Interviewer: This site poses a mixed chemical problem. Exposed aromatic rings on a strand want greasy partners, nearby acidic side chains want positive charge, and a helix and a glycine-rich loop sit at the edges. The target is the Regulator of ribonuclease activity B domain-containing protein from Acinetobacter junii, perhaps just one domain of it. The binder is a nanobody.

Target sequence: MGGLPSNRAVVENLLHHGDRLEIARPVCHWLFFQNETDLAECVHKTQALGFEVVQIDQLDDEHMKFSLQISRIDHVDQYSIDRCTLELLELCKLYNAEYDGWETEVVID
Starting binder sequence: QVQLQESGGGLVQAGGSLRLSCAVSGIDVSNRRAYWYRQAPGKQRELVAIIRRSGSALYADSAKGRFTISRDNTKNTVYLQMDNLKPEDTAVYYCNASDLGISYWGQGTQVTVSS

Modelled complex:
């Protein structure tokens, strides 16, 4: 995965910071697209899965013309986040997109 | 404690240049993604530049070859070189860095470009 940390590494980092992974929280994901058509179709599919579009930016790049940031309230235990990222990876395959990982905040109850 | 502290903002005339710095403590910026964002009054925060873990960079179309993001691993600092500044570049500029899925923000530095 082109330099991305594994889901396990991220989950372990959250645990190390005192997050017990019990509370669903906003989980943000970054996707990069080569053209507007693939972006628009993937946005539609992610919205059908319950994601909200946080931001779309047009990039000055030879290959990656658009970035998409999406968010959904999810649990981030290993099982939950593996299912989520697998779904997004499949969409990225369908729409020739690059998945660039997920981010969230530490939640301590 | 992870801290990101931006500096290098200020007032500059159109056509001028500024170099923003984001000093990072608490995590190592080597092989980490980092971002510059900006937010003008009354506008949504927008991406300006990304430096990827590999060191390669991506830029928002609005930067149009005028801005350069870089990383100095020995100083644990991320930079944004801004050249040929325009009044529409006036904004608060924020750096953001990710450490294993956790996102950290700086407090921002004001850039004001006068005509």
């Amino acid at each position: 995965m082109g330099g991305l940390p594994s889901n396990r590494a991220v989950v372990e980092n959250l645990l190390h910071h005192g997050d017990r992974l019990e509370i669903a929280r906003p989980v943000c994901h970054w996707l990069f697209f080569q053209n507007e058509t693939d972006l628009a179709e993937c946005v539609h599919k992610t919205q059908a899965l319950g994601f909200e579009v946080v931001q779309i930016d047009q990039l000055d790049d030879e290959h990656m013309k658009f970035s998409l940031q999406i968010s959904r309230i999810d649990h981030v235990d290993q099982y939950s986040i593996d299912r989520c990222t697998l779904e997004l990876l499949e969409l990225c395959k369908l729409y020739n997109a690059e998945y660039d990982g997920w981010e969230t905040e530490v939640v301590i109850d | 404690q992870v801290q990101l502290q931006e500096s290098g903002g200020g007032l500059v005339q159109a056509g001028g240049s500024l170099r923003l710095s984001c000093a990072v403590s608490g995590i190592d910026v080597s092989n980490r993604r980092a971002y510059w964002y900006r937010q003008a009054p009354g506008k949504q925060r927008e991406l300006v530049a990304i430096i990827r873990r590999s060191g390669s960079a991506l830029y928002a179309d609005s930067a149009k070859g005028r801005f350069t993001i870089s990383r100095d691993n020995t100083k644990n600092t991320v930079y944004l070189q801004m050249d040929n500044l325009k009044p529409e570049d006036t904004a608060v500029y924020y750096c953001n860095a990710s450490d294993l899925g956790i996102s950290y923000w700086g407090q921002g530095t004001q850039v004001t470009v006068s005509s």

How does the starting design meet that problem?

Designer: I number each chain sequentially, not by an antibody scheme. In the model, binder R33 and R52 face the target's acids D100, E103 and E98. Binder I50 and L58 pack on the target's F32, while Y35 and Y37 pack on its W30. The third loop, S98 to I102, runs along the target's N13, L14 and H17 and its strand at E103 and T104. All of this, outcomes included, is computed from predicted structures scored at the interface; nothing is measured.

Interviewer: Round one is R33->Q + R53->L + G101->M. R33 forms salt bridges with the target's D100 and E103, R53 hydrogen-bonds to the backbone of G3, and G101 pairs backbone to backbone with T104. What happens?

Designer: The trio is strongly disfavored by the calculation, and the incumbent stays. No binding arrangement is predicted with confidence, so there are no new contacts to read. Two positive charges disappear beside an acidic surface, which may contribute, but the round can't divide the blame.

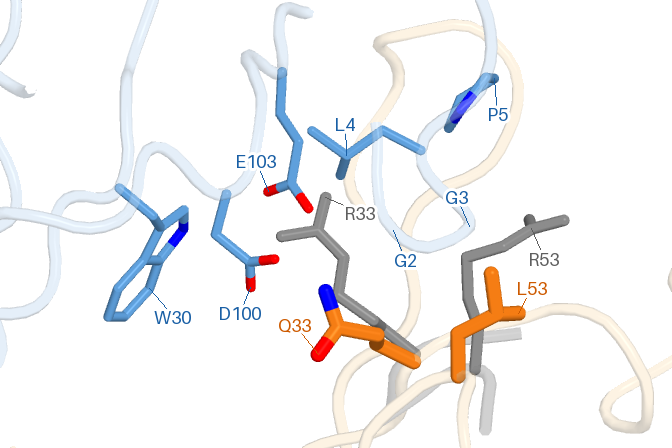
R33->Q and R53->L laid onto the earlier pose, near target G3, W30, D100 and E103; old side chains are gray, new ones orange, target residues blue. These views use one predicted model apiece and draw its polar contacts as dashes; the description keeps to bonds found in a majority of the models.

Interviewer: Next, D99->S alone. D99's backbone hydrogen-bonds to the target's N13.

Designer: Predicted binding is reduced, so the incumbent holds. S99 is left with only marginal contact to N13. The lost bond belongs to the backbone, so the side chain matters indirectly at most, and the contacts don't say how.

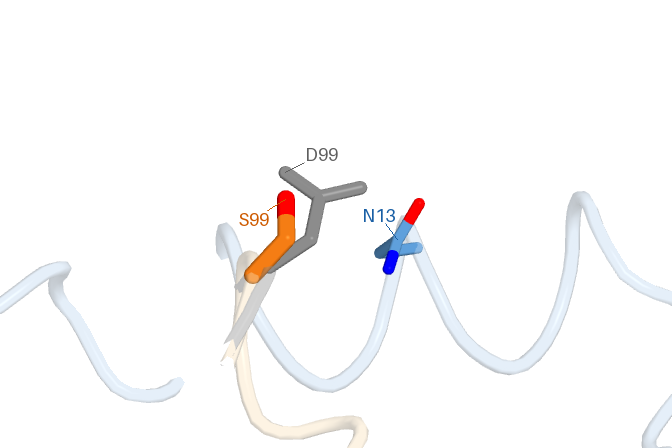
D99->S beside target N13.

Interviewer: Round three is I102->T. I102 packs against the target's L14, H17 and V106.

Designer: This one is predicted to be deleterious, and the incumbent remains. The model no longer settles on a reliable arrangement. Threonine is smaller and more polar than isoleucine, so it probably fills this greasy spot less well.

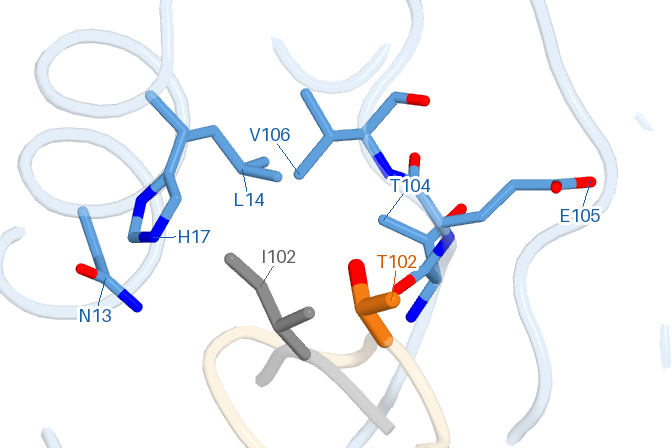
I102->T laid onto the earlier pose, near target L14, H17 and V106.

Interviewer: Now R33->Y by itself, at the arginine that bridges to D100 and E103.

Designer: It is predicted to bind more weakly than the incumbent, which stays. Y33 still hydrogen-bonds to the target's D100 and packs on it, but both salt bridges are gone. The likely cost is the positive charge, which tyrosine cannot replace.

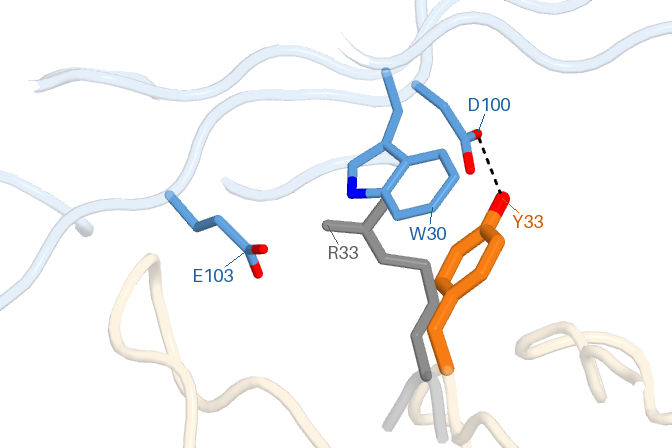
R33->Y near target W30, D100 and E103.

Interviewer: Round five pairs L58->W + L100->I. L58 packs on the target's F32 and D61; L100 packs on P5 and N13, and its backbone hydrogen-bonds to N13.

Designer: The calculation calls the pair neutral, so the incumbent is kept. The whole pose shifts: W58 moves to the target's Q55 and D57, while I100 keeps its old contacts and adds A9 and V10. Gains and losses seem to offset, and neither mutation can be judged alone.

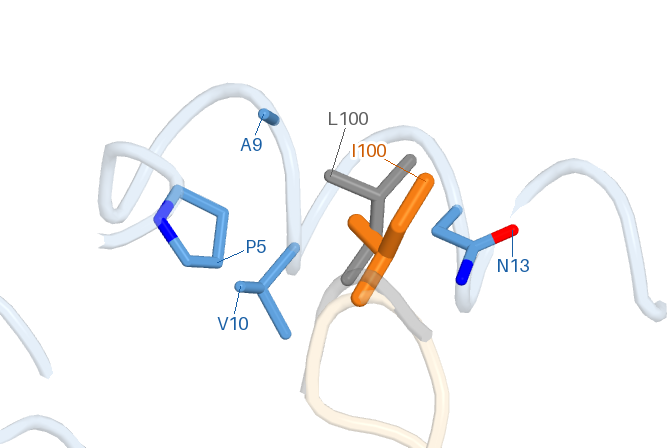
L100->I near target P5, A9, V10 and N13.

Interviewer: Then R33->N + G101->K + I102->L, touching the acid-facing arginine, the glycine paired with T104, and the isoleucine on L14, H17 and V106.

Designer: Predicted to be severely damaging; the incumbent stands. Again no trustworthy arrangement emerges. Losing the charge at 33 fits the previous result there, but three mutations at once leave the cause open.

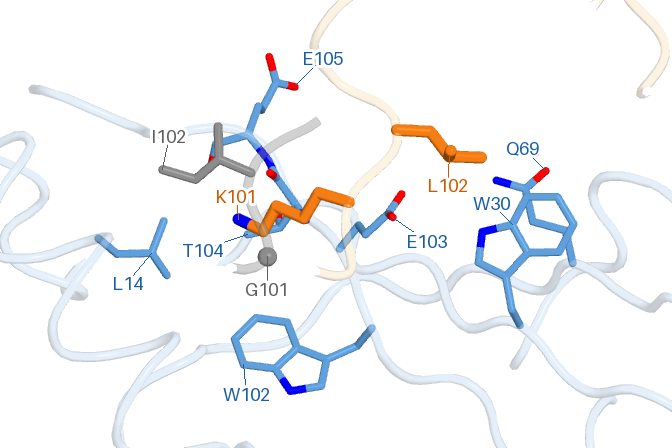
G101->K and I102->L laid onto the earlier pose, near target L14, W102, E103 and T104.

Interviewer: Round seven is S56->Y. S56 has no steady contact with the target.

Designer: This is favored by the calculation, and it becomes the incumbent. Y56 hydrogen-bonds to the target's D61. Nearby, I50 now also packs on W30 and L58 on M64, although R53 loses its packing on G3. A plausible reason is that tyrosine is long enough, and polar enough at its tip, to use a spot serine leaves empty.

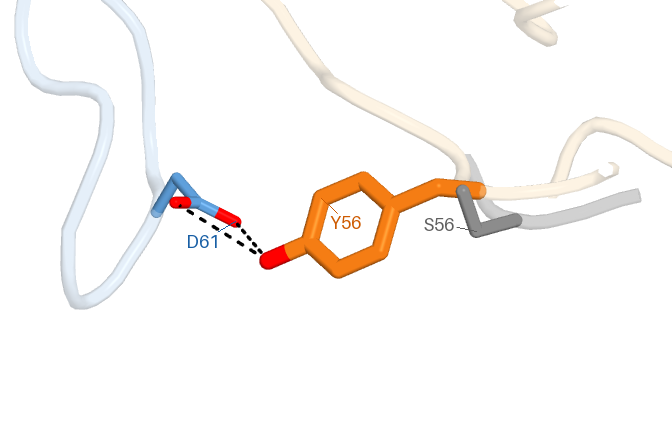
S56->Y near target D61.

Interviewer: On that background, S54->D + S98->R. S54 packs on the target's G2, and S98 hydrogen-bonds to E103.

Designer: Together they are predicted to be advantageous, and both carry forward. R98 forms a salt bridge with E103, while D54 makes only slight contact with M1. R33 gives up its own bridge to E103, and Y35 loses hydrogen bonds to W30 and E103. Opposite charges at R98 and E103 offer the clearest explanation, though S54->D isn't tested separately.

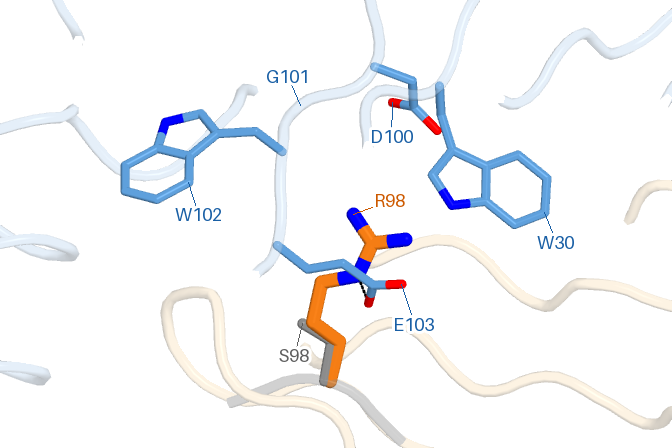
S98->R near target W30, D100 and E103.

Interviewer: Round nine is G101->R alone, at the glycine whose backbone pairs with T104.

Designer: Predicted binding is sharply reduced, and the incumbent stays. The model finds no dependable arrangement. Here the position is isolated, and a bulky side chain probably doesn't fit where glycine has none.

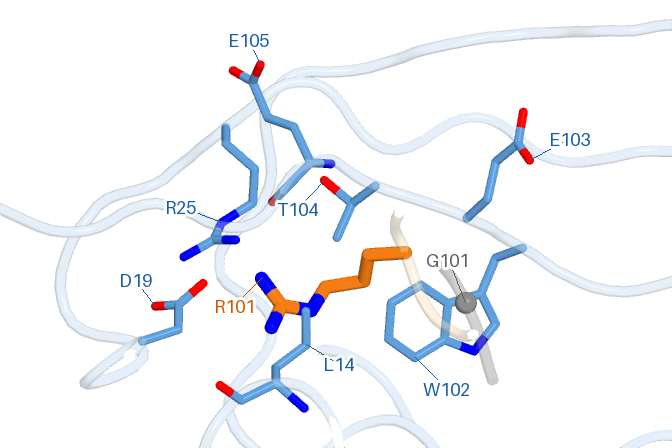
G101->R laid onto the earlier pose, near target L14, E103 and T104.

Interviewer: And Y56->R? That tyrosine hydrogen-bonds to D61 and packs on D61 and M64.

Designer: It is predicted to be tolerated, no better or worse, so Y56 is retained. R56 merely grazes the target's M1, and L58 loses M64. The contacts don't explain why so much can go at no predicted cost.

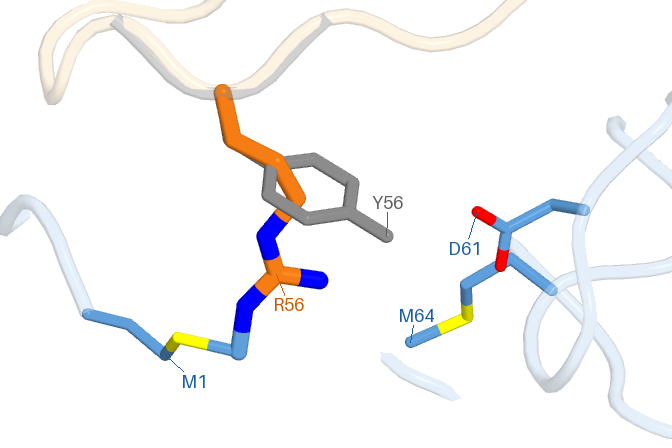
Y56->R near target M1, D61 and M64.

Interviewer: Round eleven returns to the glycine with G101->L.

Designer: Leucine is predicted to be highly deleterious, and the incumbent is unchanged. Once more, no confident arrangement appears. Since uncharged leucine does as badly as arginine, size looks a likelier culprit than charge.

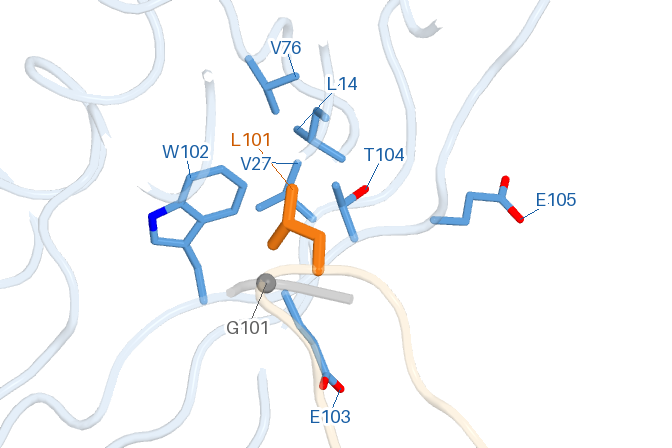
G101->L laid onto the earlier pose, near target L14, E103 and T104.

Interviewer: Next is Y59->D. Y59 pairs backbone to backbone with the target's D60.

Designer: Predicted binding is unchanged, and the incumbent keeps Y59. D59 preserves the backbone pairing, which probably explains the tolerance, and R98 gains a hydrogen bond to the backbone of D100.

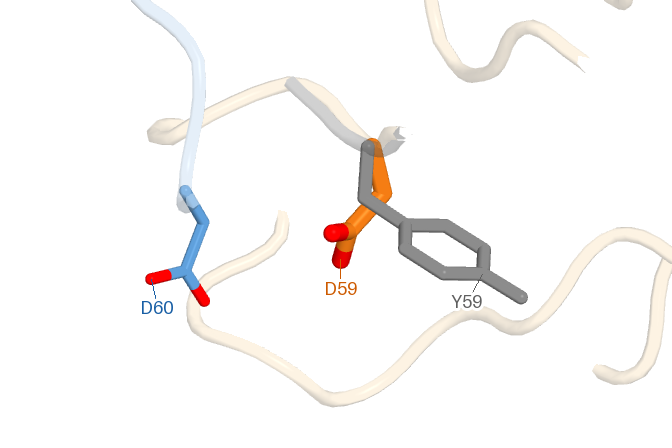
Y59->D near target D60.

Interviewer: Round thirteen combines Y56->L + Y59->D: the tyrosine on D61 and M64, plus the one paired with D60.

Designer: The pair is disfavored by the calculation, so the incumbent stays. L56 has no steady contact. D59 keeps its pairing but sits close to the like-charged D60. I50 loses W30, R52 its bridge to D100, and L58 its packing on M64. Because Y59->D alone is neutral, suspicion falls on Y56->L, or on the combination.

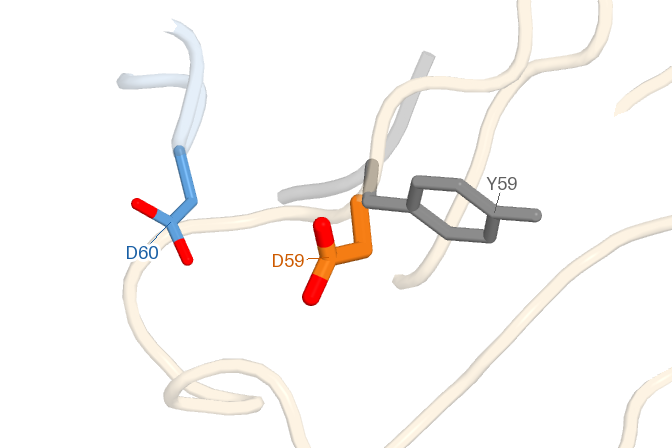
Y59->D, from the paired change, near target D60.

Interviewer: Now R53->D. In the incumbent, R53 packs on the target's G3, L4 and P5 and hydrogen-bonds to the backbone of G3.

Designer: It is predicted to bind more tightly, and D53 joins the incumbent. Yet D53 packs only on G3. R98 gains a hydrogen bond to the backbone of D100, but the neutral Y59->D shows that same gain, so the contacts don't account for the improvement.

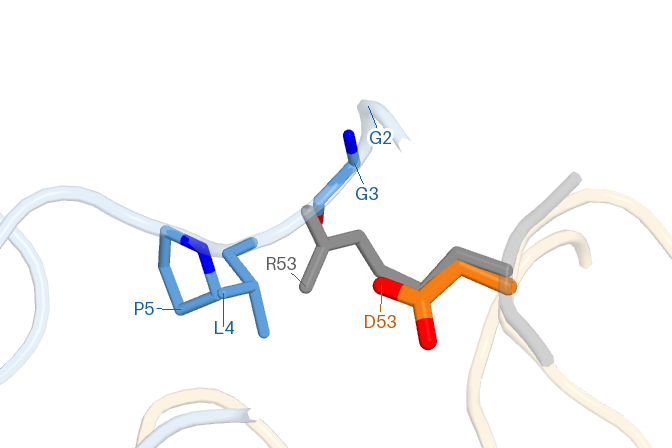
R53->D near target G2, G3, L4 and P5.

Interviewer: Round fifteen is I50->W, at the isoleucine packed on W30 and F32.

Designer: Predicted to be damaging; I50 stays. W50 keeps F32 but loses W30, while L47 loses D57 and L58 loses M64. Tryptophan is greasy too, so its larger size is the probable problem.

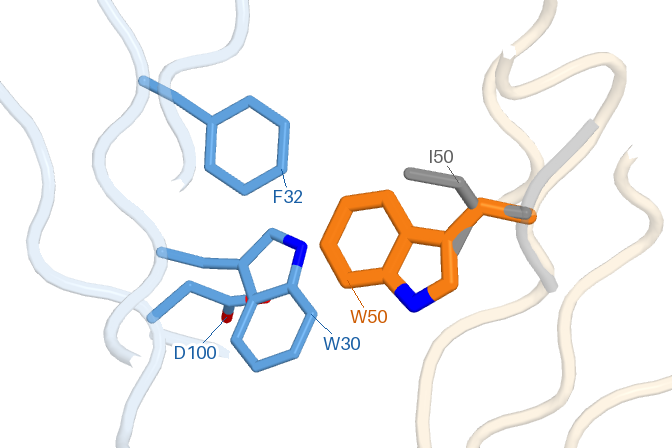
I50->W near target W30, F32 and D100.

Interviewer: Then N31->G + A34->F + A57->L. None of the three old residues has a steady contact with the target.

Designer: The set is predicted to be beneficial, and all three enter the incumbent. G31 and F34 still make no steady contact, L57 only brushes D61, and R98 now packs on G101 of the target. That doesn't explain the gain, and no single mutation can claim it.

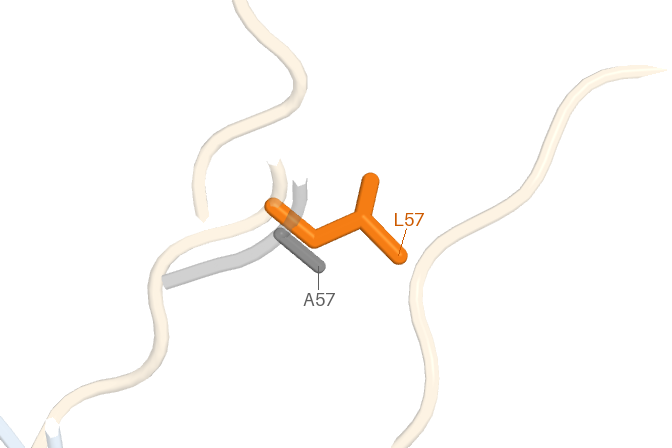
A57->L, with no target residue close enough to be drawn.

Interviewer: Which design stands at the end?

Designer: This last incumbent is the overall best, predicted to bind far more tightly than the start. It carries N31->G, A34->F, R53->D, S54->D, S56->Y, A57->L and S98->R.

Final binder sequence: QVQLQESGGGLVQAGGSLRLSCAVSGIDVSGRRFYWYRQAPGKQRELVAIIRDDGYLLYADSAKGRFTISRDNTKNTVYLQMDNLKPEDTAVYYCNARDLGISYWGQGTQVTVSS

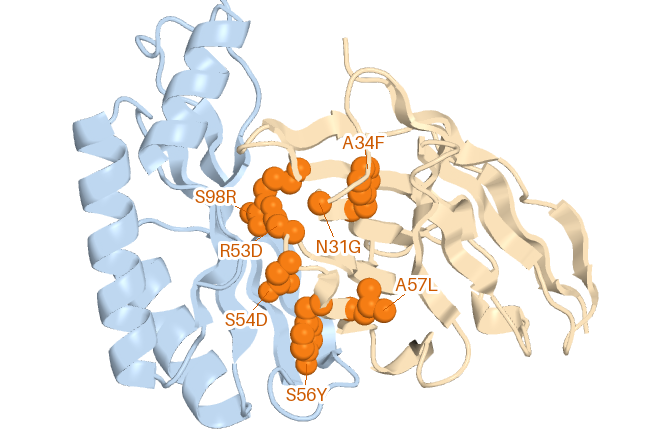
The whole final complex, target pale blue and binder pale orange, with side chains that differ from the start as orange spheres.

Interviewer: So what does this target want from a binder?

Designer: The predictions favor positive charge facing its acids: R33 toward D100, R98 toward E103, and R52, never varied, toward E98 and D100. At 33, tyrosine alone is unfavorable; glutamine and asparagine fail only in company. R98's benefit arrives alongside S54->D.

They favor compact greasy side chains too: I50 against W30 and F32, and I102 against L14, H17 and V106. Avoid tryptophan at 50 and threonine at 102. L58 and L100 also pack well, but their replacements are tested only together, with no net change.

Keep G101: arginine and leucine each fail alone, and smaller side chains are untried. Keep D99 over serine. At 56, tyrosine beats serine and arginine matches it, while leucine is doubtful. Position 59 tolerates aspartate while its backbone pairing holds. At 53, aspartate is favored over arginine for reasons the contacts don't show, so positive charge isn't welcome everywhere.